Scientist: The binder, an antibody Fv, covers a patch of strands and loops rich in arginine and lysine on a DUF5675 family protein from Gammaproteobacteria.

The target sequence is MGSNLKLVTKSIRGIGTFGELFDGNERVCVTVERDWDNNKKEISCIPAGNYQVRRHTSPSKGDCFSLSNPNGGVTVSGPSLRDNCLIHVANYPHEVIGCIGVGSVFMDSKWGVSNSRKTLDMLKEKYPKGFELEIVRL

The starting design is VH: QVQLKESGPGLVAPSQSLSITCTVSGLSLSSINMNWVRQPPGKGLEWLGMIFKSGSTAYNSTLKSRLSISKDNSKSQIFLKMNSLQTIDDARYYCVRGEDDSDPYAYWGQGTLVTVSA VL: QAVVTQESALTTSPGETVTLTCRSSTGAITTGNYVNWVQEKPDHLFTGLIGATSNRFPGVPARFSGSLIGDKAALTITGAQTEDEAIYFCALSTIQQDVFGGGTKLTVL

Backbone model:
Amino acid sequence: MGSNLKLVTKSIRGIGTFGELFDGNERVCVTVERDWDNNKKEISCIPAGNYQVRRHTSPSKGDCFSLSNPNGGVTVSGPSLRDNCLIHVANYPHEVIGCIGVGSVFMDSKWGVSNSRKTLDMLKEKYPKGFELEIVRL
Amino acid sequence: QVQLKESGPGLVAPSQSLSITCTVSGLSLSSINMNWVRQPPGKGLEWLGMIFKSGSTAYNSTLKSRLSISKDNSKSQIFLKMNSLQTIDDARYYCVRGEDDSDPYAYWGQGTLVTVSA
Amino acid sequence: QAVVTQESALTTSPGETVTLTCRSSTGAITTGNYVNWVQEKPDHLFTGLIGATSNRFPGVPARFSGSLIGDKAALTITGAQTEDEAIYFCALSTIQQDVFGGGTKLTVL
Repeated sequence: MGSNLKLVTKSIRGIGTFGELFDGNERVCVTVERDWDNNKKEISCIPAGNYQVRRHTSPSKGDCFSLSNPNGGVTVSGPSLRDNCLIHVANYPHEVIGCIGVGSVFMDSKWGVSNSRKTLDMLKEKYPKGFELEIVRL
Repeated sequence: QVQLKESGPGLVAPSQSLSITCTVSGLSLSSINMNWVRQPPGKGLEWLGMIFKSGSTAYNSTLKSRLSISKDNSKSQIFLKMNSLQTIDDARYYCVRGEDDSDPYAYWGQGTLVTVSA
Repeated sequence: QAVVTQESALTTSPGETVTLTCRSSTGAITTGNYVNWVQEKPDHLFTGLIGATSNRFPGVPARFSGSLIGDKAALTITGAQTEDEAIYFCALSTIQQDVFGGGTKLTVL
């Protein structure tokens, strides 16, 4: 199980934040988030840093993952600077509100990721209880 | 009223396989996570593994090569299979239901005793 | 691999407040960890008390509460009763696996 993953992202202002998730040298999937907006709750992507990612059941997003880094002000539930930050099914930046969408590949003609549901299911199989995550913003 | 009942073989010969069924009544298996836990005689509790509502599974790392957890949502049954039993596997085996992902040990079955006899 | 440590035995009296603790070998237990507390009574009757470190399960008496104290998780029984004589286990849920403590035998005289 050495589950210490790295998400390397790049923001495109006015469009979103796009990343690649690595397990060692293996690219596991790609991601989509909102743009950075000064860590504003439910708007901005979350800060760079080290997170614990765990299985989570969201009323609106269902069976997914949650992120936690209490020292960086990100908790599963409040009160904190950020809460309810999830990894869930989403193909486009507008489908995530302070969360991370996952996909198999970046789309050719649109700013988004493909096959999000299948990709989230793969993550649940590969990392059933979760993983450690370093988020790097380039 | 939700009820959990384990049904197992009681006695198993060394090197054989163990199969235990947990029957859940009063609740849909598609809405809950389930755990398997054992208690060897005179000892504490050992987590064996779990099956998530989605069907994904996680296992105790020292036992993973010998364990399989599965379910049949239509029969409201969850299954534990363990291969290559030895006397160290003597224990009372429990299925355990959580309330949420952070609350895995809310409701326990009565347990079923498994003895591995030479 | 985490080792979870609890007091082996504690003695209290009816009406007293008693606190049981749960410590992890891998470091402090924080709000980023999930701790469950479970009661074992004769004969092998297990009942969940607390989830998510501090959330009392439905039907559990209000005298039971869960918290963090320093770097440990704690189960506090405020106004212990004779029927609270039992073995209490904590369980620490991690991203690798779940780990139970050795259990605390609580005697109420």

Colleague: Every structure and outcome here is computed, with no experimental confirmation. Numbering is sequential along each chain. H: and L: mark the binder's heavy and light chains, and unprefixed residues are the target's.

Scientist: In the first trial, do H:phenylalanine 52 to tyrosine and H:aspartate 101 to glutamate make a weaker binder?

Colleague: Not weaker, just about equivalent in the prediction, so neither is kept. H:Phe52 packs against Arg55, Pro128 and Lys129. Tyrosine loses the Lys129 contact but hydrogen-bonds to the Pro128 backbone. H:Glu101 keeps the aspartate's hydrogen bonds to Thr57 but comes near the like-charged Asp63. Gains and losses may cancel.

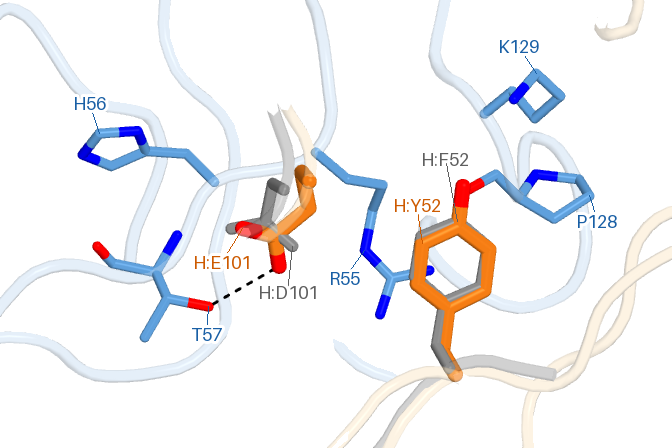
H:Tyr52 and H:Glu101 by Arg55, Thr57 and Pro128, with old side chains gray, new ones orange and target residues blue. The close-ups each come from a single predicted structure, whose polar contacts are dashed; the text counts only contacts that most of the models share.

Scientist: Do H:serine 56 to tyrosine, H:aspartate 101 to glutamate, L:tyrosine 34 to aspartate and L:threonine 94 to isoleucine impair binding?

Colleague: Yes, predicted binding is badly impaired, with no reliable placement on the target. H:Ser56 normally hydrogen-bonds to Arg55 and L:Tyr34 lies against Arg54, so both arginines may lose support.

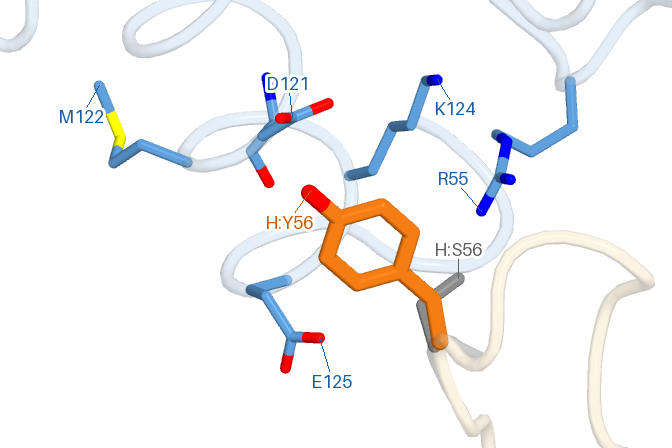
H:Tyr56 near Arg55, Lys124 and Glu125, overlaid on the earlier pose.

Scientist: Judge H:phenylalanine 52 to glycine, H:serine 56 to aspartate, L:glycine 32 to threonine and L:threonine 94 to valine. Does binding drop?

Colleague: Yes, it is predicted to drop steeply, and the docking becomes uncertain. Glycine leaves no side chain to fill the space between Arg55 and Pro128, a plausible cause among the four substitutions.

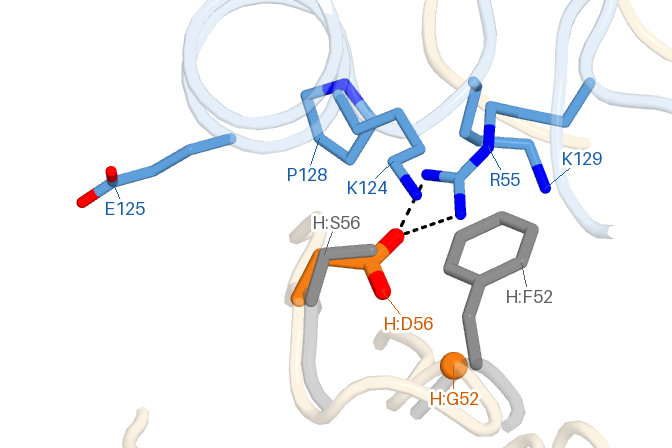
H:Gly52 and H:Asp56 near Arg55, Lys124 and Pro128.

Scientist: How do L:glycine 32 to arginine and L:aspartate 98 to arginine alter recognition?

Colleague: Predicted recognition worsens greatly, and no convincing complex forms. L:Asp98 gives up its salt bridge with Lys129, and both new arginines would sit near positive residues, Lys129 and Arg54. Repulsion is a likely explanation.

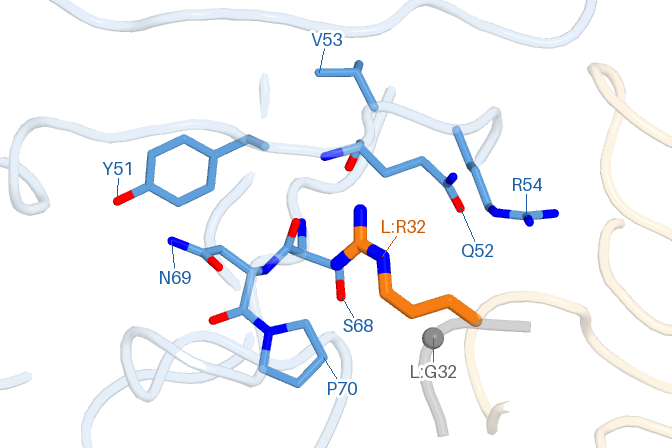
L:Arg32 near Gln52, Arg54 and Pro70, overlaid on the earlier pose.

Scientist: Might H:phenylalanine 52 to leucine with H:aspartate 101 to glutamate make a weaker binder?

Colleague: Yes, a far weaker one in the prediction, without a trustworthy pose. The same glutamate is tolerated alongside H:Tyr52, which points to the leucine. It is hydrophobic, but lacks a flat ring to lay against Arg55 and Pro128.

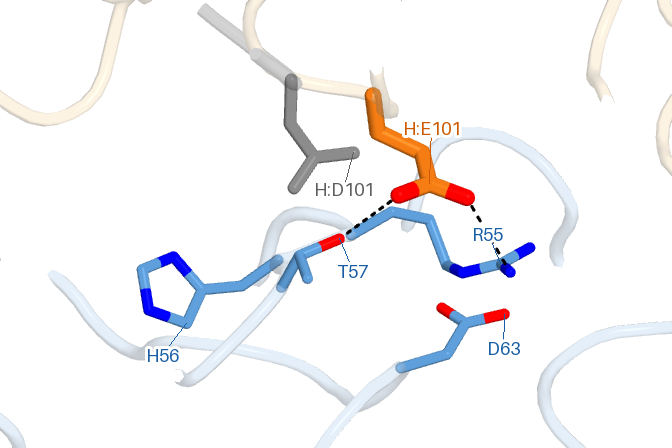
H:Glu101 near Arg55, Thr57 and Asp63.

Scientist: Is binding impaired by H:phenylalanine 52 to glutamine, H:serine 56 to glutamine, H:aspartate 101 to isoleucine and L:glycine 32 to glutamine?

Colleague: Yes, severely by prediction, and the binder's position is unresolved. The ring is gone again, and isoleucine cannot make the aspartate's side-chain hydrogen bonds to Thr57. Either could contribute.

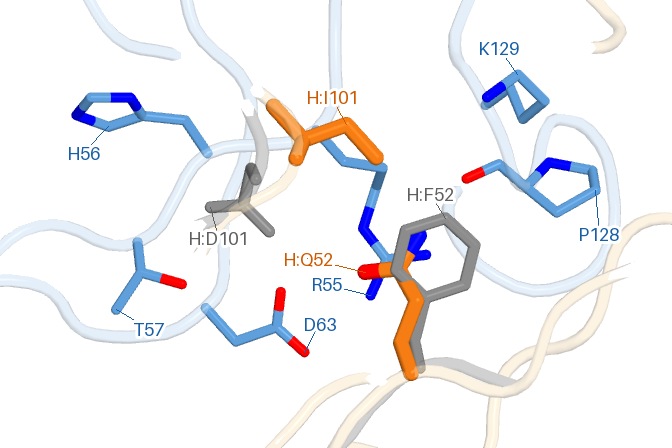
H:Gln52 and H:Ile101 near Arg55, Thr57 and Pro128, overlaid on the earlier pose.

Scientist: Does binding drop with H:aspartate 101 to glycine, L:glycine 32 to leucine, L:isoleucine 95 to methionine and L:glutamine 96 to glutamate?

Colleague: Yes, modelled binding falls sharply, leaving no dependable pose. Glycine removes the side chain that bonds to Thr57. Flexible methionine may also fit less well where branched L:Ile95 rests on Gln52, Gly130, Phe131 and Glu132. The effects cannot be separated.

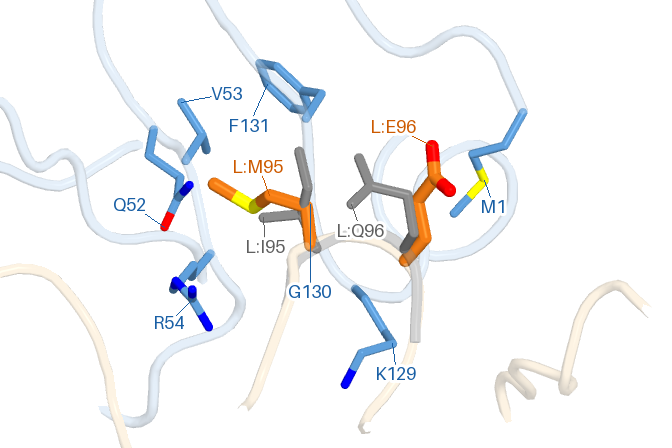
L:Met95 and L:Glu96 near Gln52, Lys129 and Phe131, overlaid on the earlier pose.

Scientist: What happens to recognition with H:phenylalanine 52 to leucine, H:alanine 58 to leucine, H:aspartate 101 to glutamate and L:glutamine 97 to methionine?

Colleague: It is predicted to worsen greatly. H:Leu52 retains only Pro128, and H:Leu58 only Lys129, where alanine meets both. H:Ser54 and H:Ser56 switch their hydrogen bonds from Arg55 to Glu125, and H:Lys53 leaves Thr57 for Asp63. H:Glu101 gains a salt bridge with Arg55 but loses Thr57. The new bonds apparently cannot make up for the original fit.

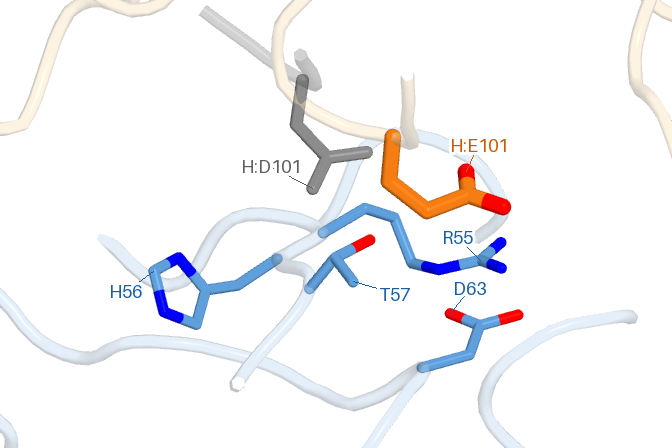
H:Glu101 with Arg55, Thr57 and Asp63.

Scientist: Would H:serine 54 to aspartate, H:serine 56 to threonine, H:threonine 57 to lysine and L:glutamine 96 to tyrosine give a weaker binder?

Colleague: Not weaker but stronger, by prediction, and this becomes the best design so far. H:Asp54 replaces a hydrogen bond to Arg55 with salt bridges to Arg55 and the helix residue Lys124, despite having Asp63 nearby. H:Thr56 keeps its bond to Arg55 and adds packing against Lys124. L:Tyr96 settles against Ser3, while H:Lys57 only grazes Pro128. Charge pairing probably helps, but the four share the credit.

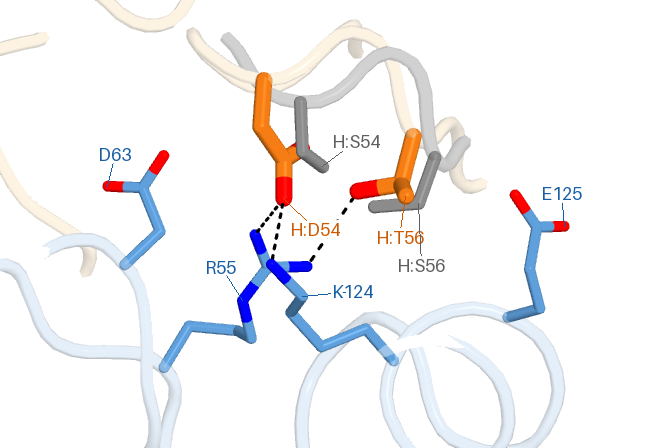
H:Asp54 and H:Thr56 with Arg55, Asp63 and Lys124.

Scientist: Starting from that design, do H:phenylalanine 52 to tryptophan, H:aspartate 54 to serine, H:lysine 57 to asparagine and L:tyrosine 96 to tryptophan impair binding?

Colleague: Yes, predicted binding suffers badly, and no pose is credible. Serine gives up the salt bridges, but the starting design docks with serine there, so the bulky tryptophans are also suspect.

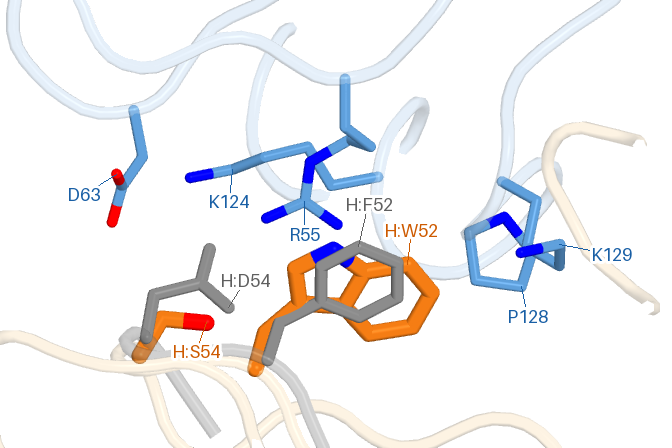
H:Trp52 and H:Ser54 near Arg55, Lys124 and Pro128, overlaid on the earlier pose.

Scientist: Judge H:phenylalanine 52 to serine, L:tyrosine 34 to leucine, L:threonine 94 to serine and L:isoleucine 95 to phenylalanine. Does binding fall?

Colleague: Yes, steeply in the prediction, with no settled docking. The rings against Arg55 and Arg54 both disappear, and L:Phe95 may be too large for the spot by Gly130.

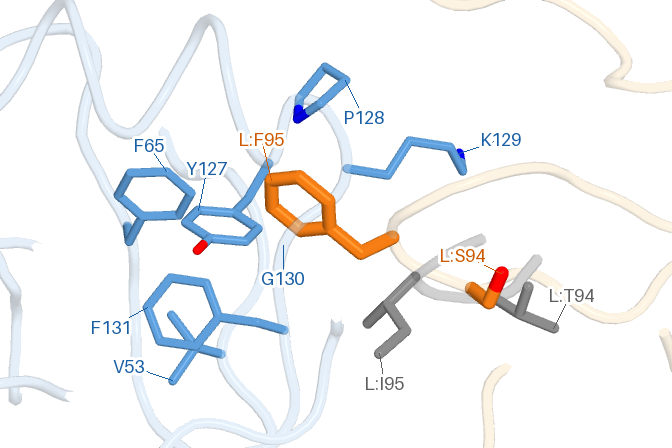
L:Ser94 and L:Phe95 near Lys129, Gly130 and Phe131, overlaid on the earlier pose.

Scientist: How do H:phenylalanine 52 to isoleucine and H:aspartate 54 to asparagine affect recognition?

Colleague: Computed recognition is far worse, and the binder cannot be placed with confidence. Asparagine has the aspartate's shape without its charge, and isoleucine has no ring, so Arg55 presumably loses both a salt bridge and a packing partner.

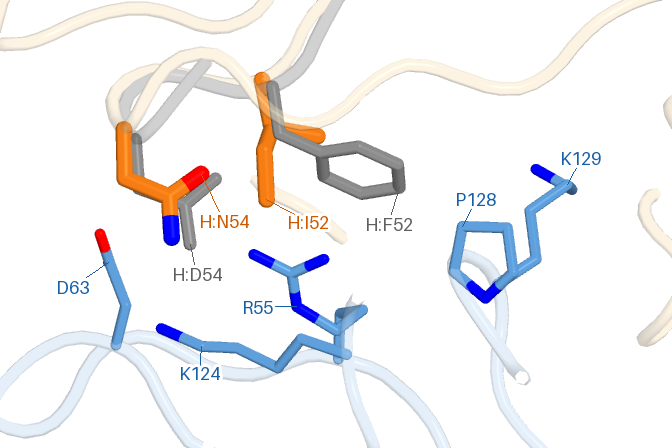
H:Ile52 and H:Asn54 near Arg55, Lys124 and Pro128, overlaid on the earlier pose.

Scientist: Do L:threonine 94 to valine and L:isoleucine 95 to arginine weaken the binder?

Colleague: Yes, it is predicted to be far weaker. L:Arg95 abandons the isoleucine's packing around Gly130 and merely brushes Met1. L:Val94 makes no lasting contact, though threonine makes little either. L:Ser93 loses its backbone hydrogen bond to Arg54, while L:Gly32 gains one. A long, positive side chain seems ill suited to a site between Arg54 and Lys129.

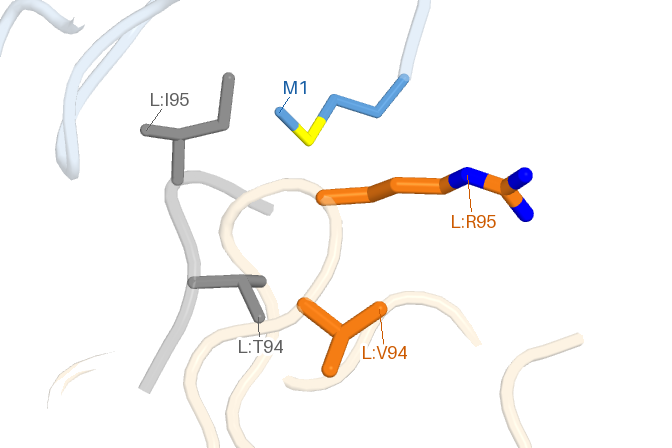
L:Val94 and L:Arg95 with Met1, the old binder overlaid on the new pose.

Scientist: Do H:threonine 56 to tyrosine and H:aspartate 101 to tyrosine impair binding?

Colleague: Yes, predicted binding is impaired, though less drastically. H:Tyr56 loses the hydrogen bond to Arg55, instead bonding to the Asp121 backbone and packing against Lys124 and Glu125. H:Tyr101 hydrogen-bonds to Arg55 and Asp63, but forfeits the salt bridge with Arg54 that aspartate makes in the best design so far. The lost polar contacts may outweigh the new ones.

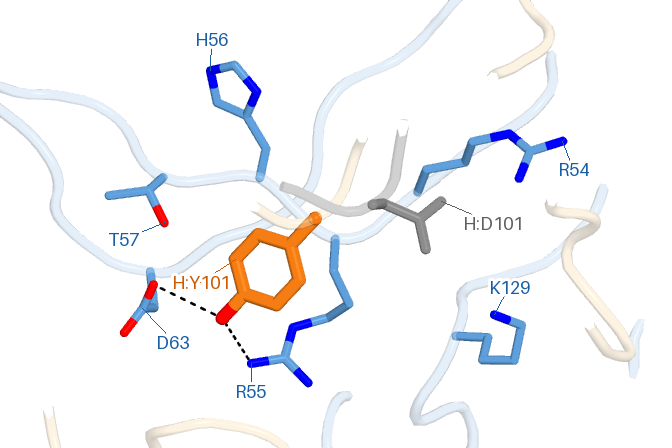
H:Tyr101 with Arg54, Arg55, His56 and Asp63.

Scientist: Judge L:glycine 32 to leucine with L:isoleucine 95 to valine. Does binding drop?

Colleague: No, it is predicted to climb, making this the best design so far. Where glycine hardly reaches the target, L:Leu32 packs against Gln52 and Pro70, and its backbone hydrogen-bonds to Arg54. L:Val95 keeps Gln52, Gly130 and Phe131, trading Glu132 for Arg54. The pair seems to fit more snugly around Gln52 and Arg54. The earlier loss involving L:Leu32 may therefore come from the substitutions accompanying it.

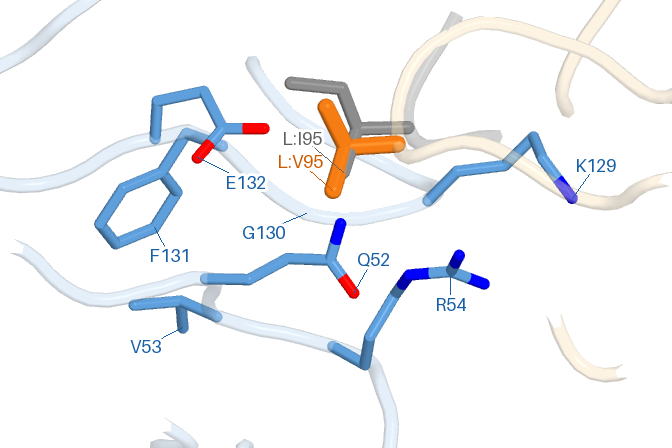
L:Val95 with Gln52, Arg54, Gly130 and Phe131.

Scientist: How do H:aspartate 101 to glutamate and L:glutamine 97 to glutamate alter recognition?

Colleague: Predicted recognition is essentially unchanged, so neither is kept. H:Asp101 now only skims Thr57, and glutamate just skims Arg55 as well. L:Glu97, like the glutamine, scarcely meets Lys129. Such marginal contacts probably leave little to gain.

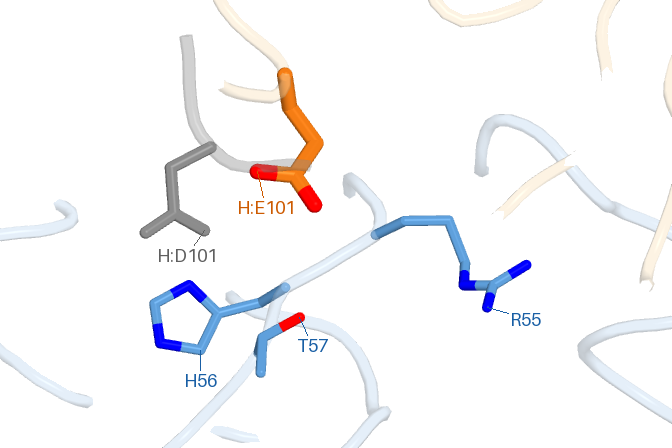
H:Glu101 near Arg55, His56 and Thr57.

Scientist: Which design is best overall?

Colleague: The one carrying H:Asp54, H:Thr56, H:Lys57, L:Leu32, L:Val95 and L:Tyr96. It has a confidently modelled interface and is predicted to bind better than the start.

Its sequence is VH: QVQLKESGPGLVAPSQSLSITCTVSGLSLSSINMNWVRQPPGKGLEWLGMIFKDGTKAYNSTLKSRLSISKDNSKSQIFLKMNSLQTIDDARYYCVRGEDDSDPYAYWGQGTLVTVSA VL: QAVVTQESALTTSPGETVTLTCRSSTGAITTLNYVNWVQEKPDHLFTGLIGATSNRFPGVPARFSGSLIGDKAALTITGAQTEDEAIYFCALSTVYQDVFGGGTKLTVL

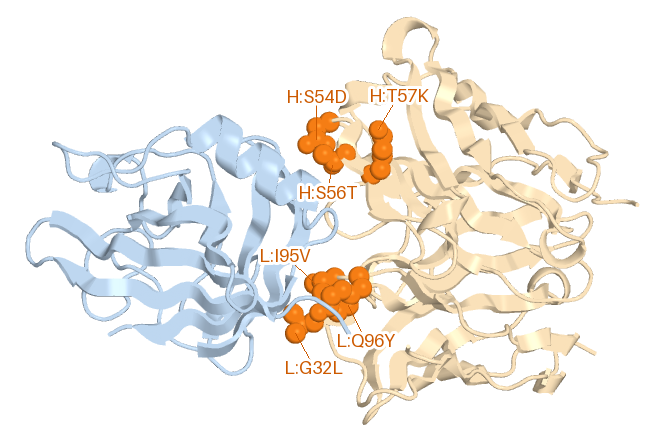
The final complex, with the target pale blue, the binder pale orange and side chains that differ from the start as orange spheres.

Scientist: What does this target want from a binder?

Colleague: The predictions favor charge pairing and close packing around Arg54, Arg55, Lys124 and Lys129. On the heavy chain, that means phenylalanine or tyrosine at H:52, aspartate at H:54, a small hydroxyl side chain at H:56 for Arg55, and alanine at H:58 against Pro128. H:Lys53 bonds to Thr57, and either acidic residue serves at H:101.

On the light chain, they favor leucine at L:32 paired with compact, branched valine at L:95, with L:Tyr34 and L:Ser93 holding Arg54, L:Tyr96 against Ser3, and L:Asp98 paired with Lys129.

They argue against losing the ring at H:52, placing tyrosine at H:56, enlarging L:95, or bringing arginine up to the target's positive residues. Because every trial combines substitutions, these preferences for single positions remain inferences.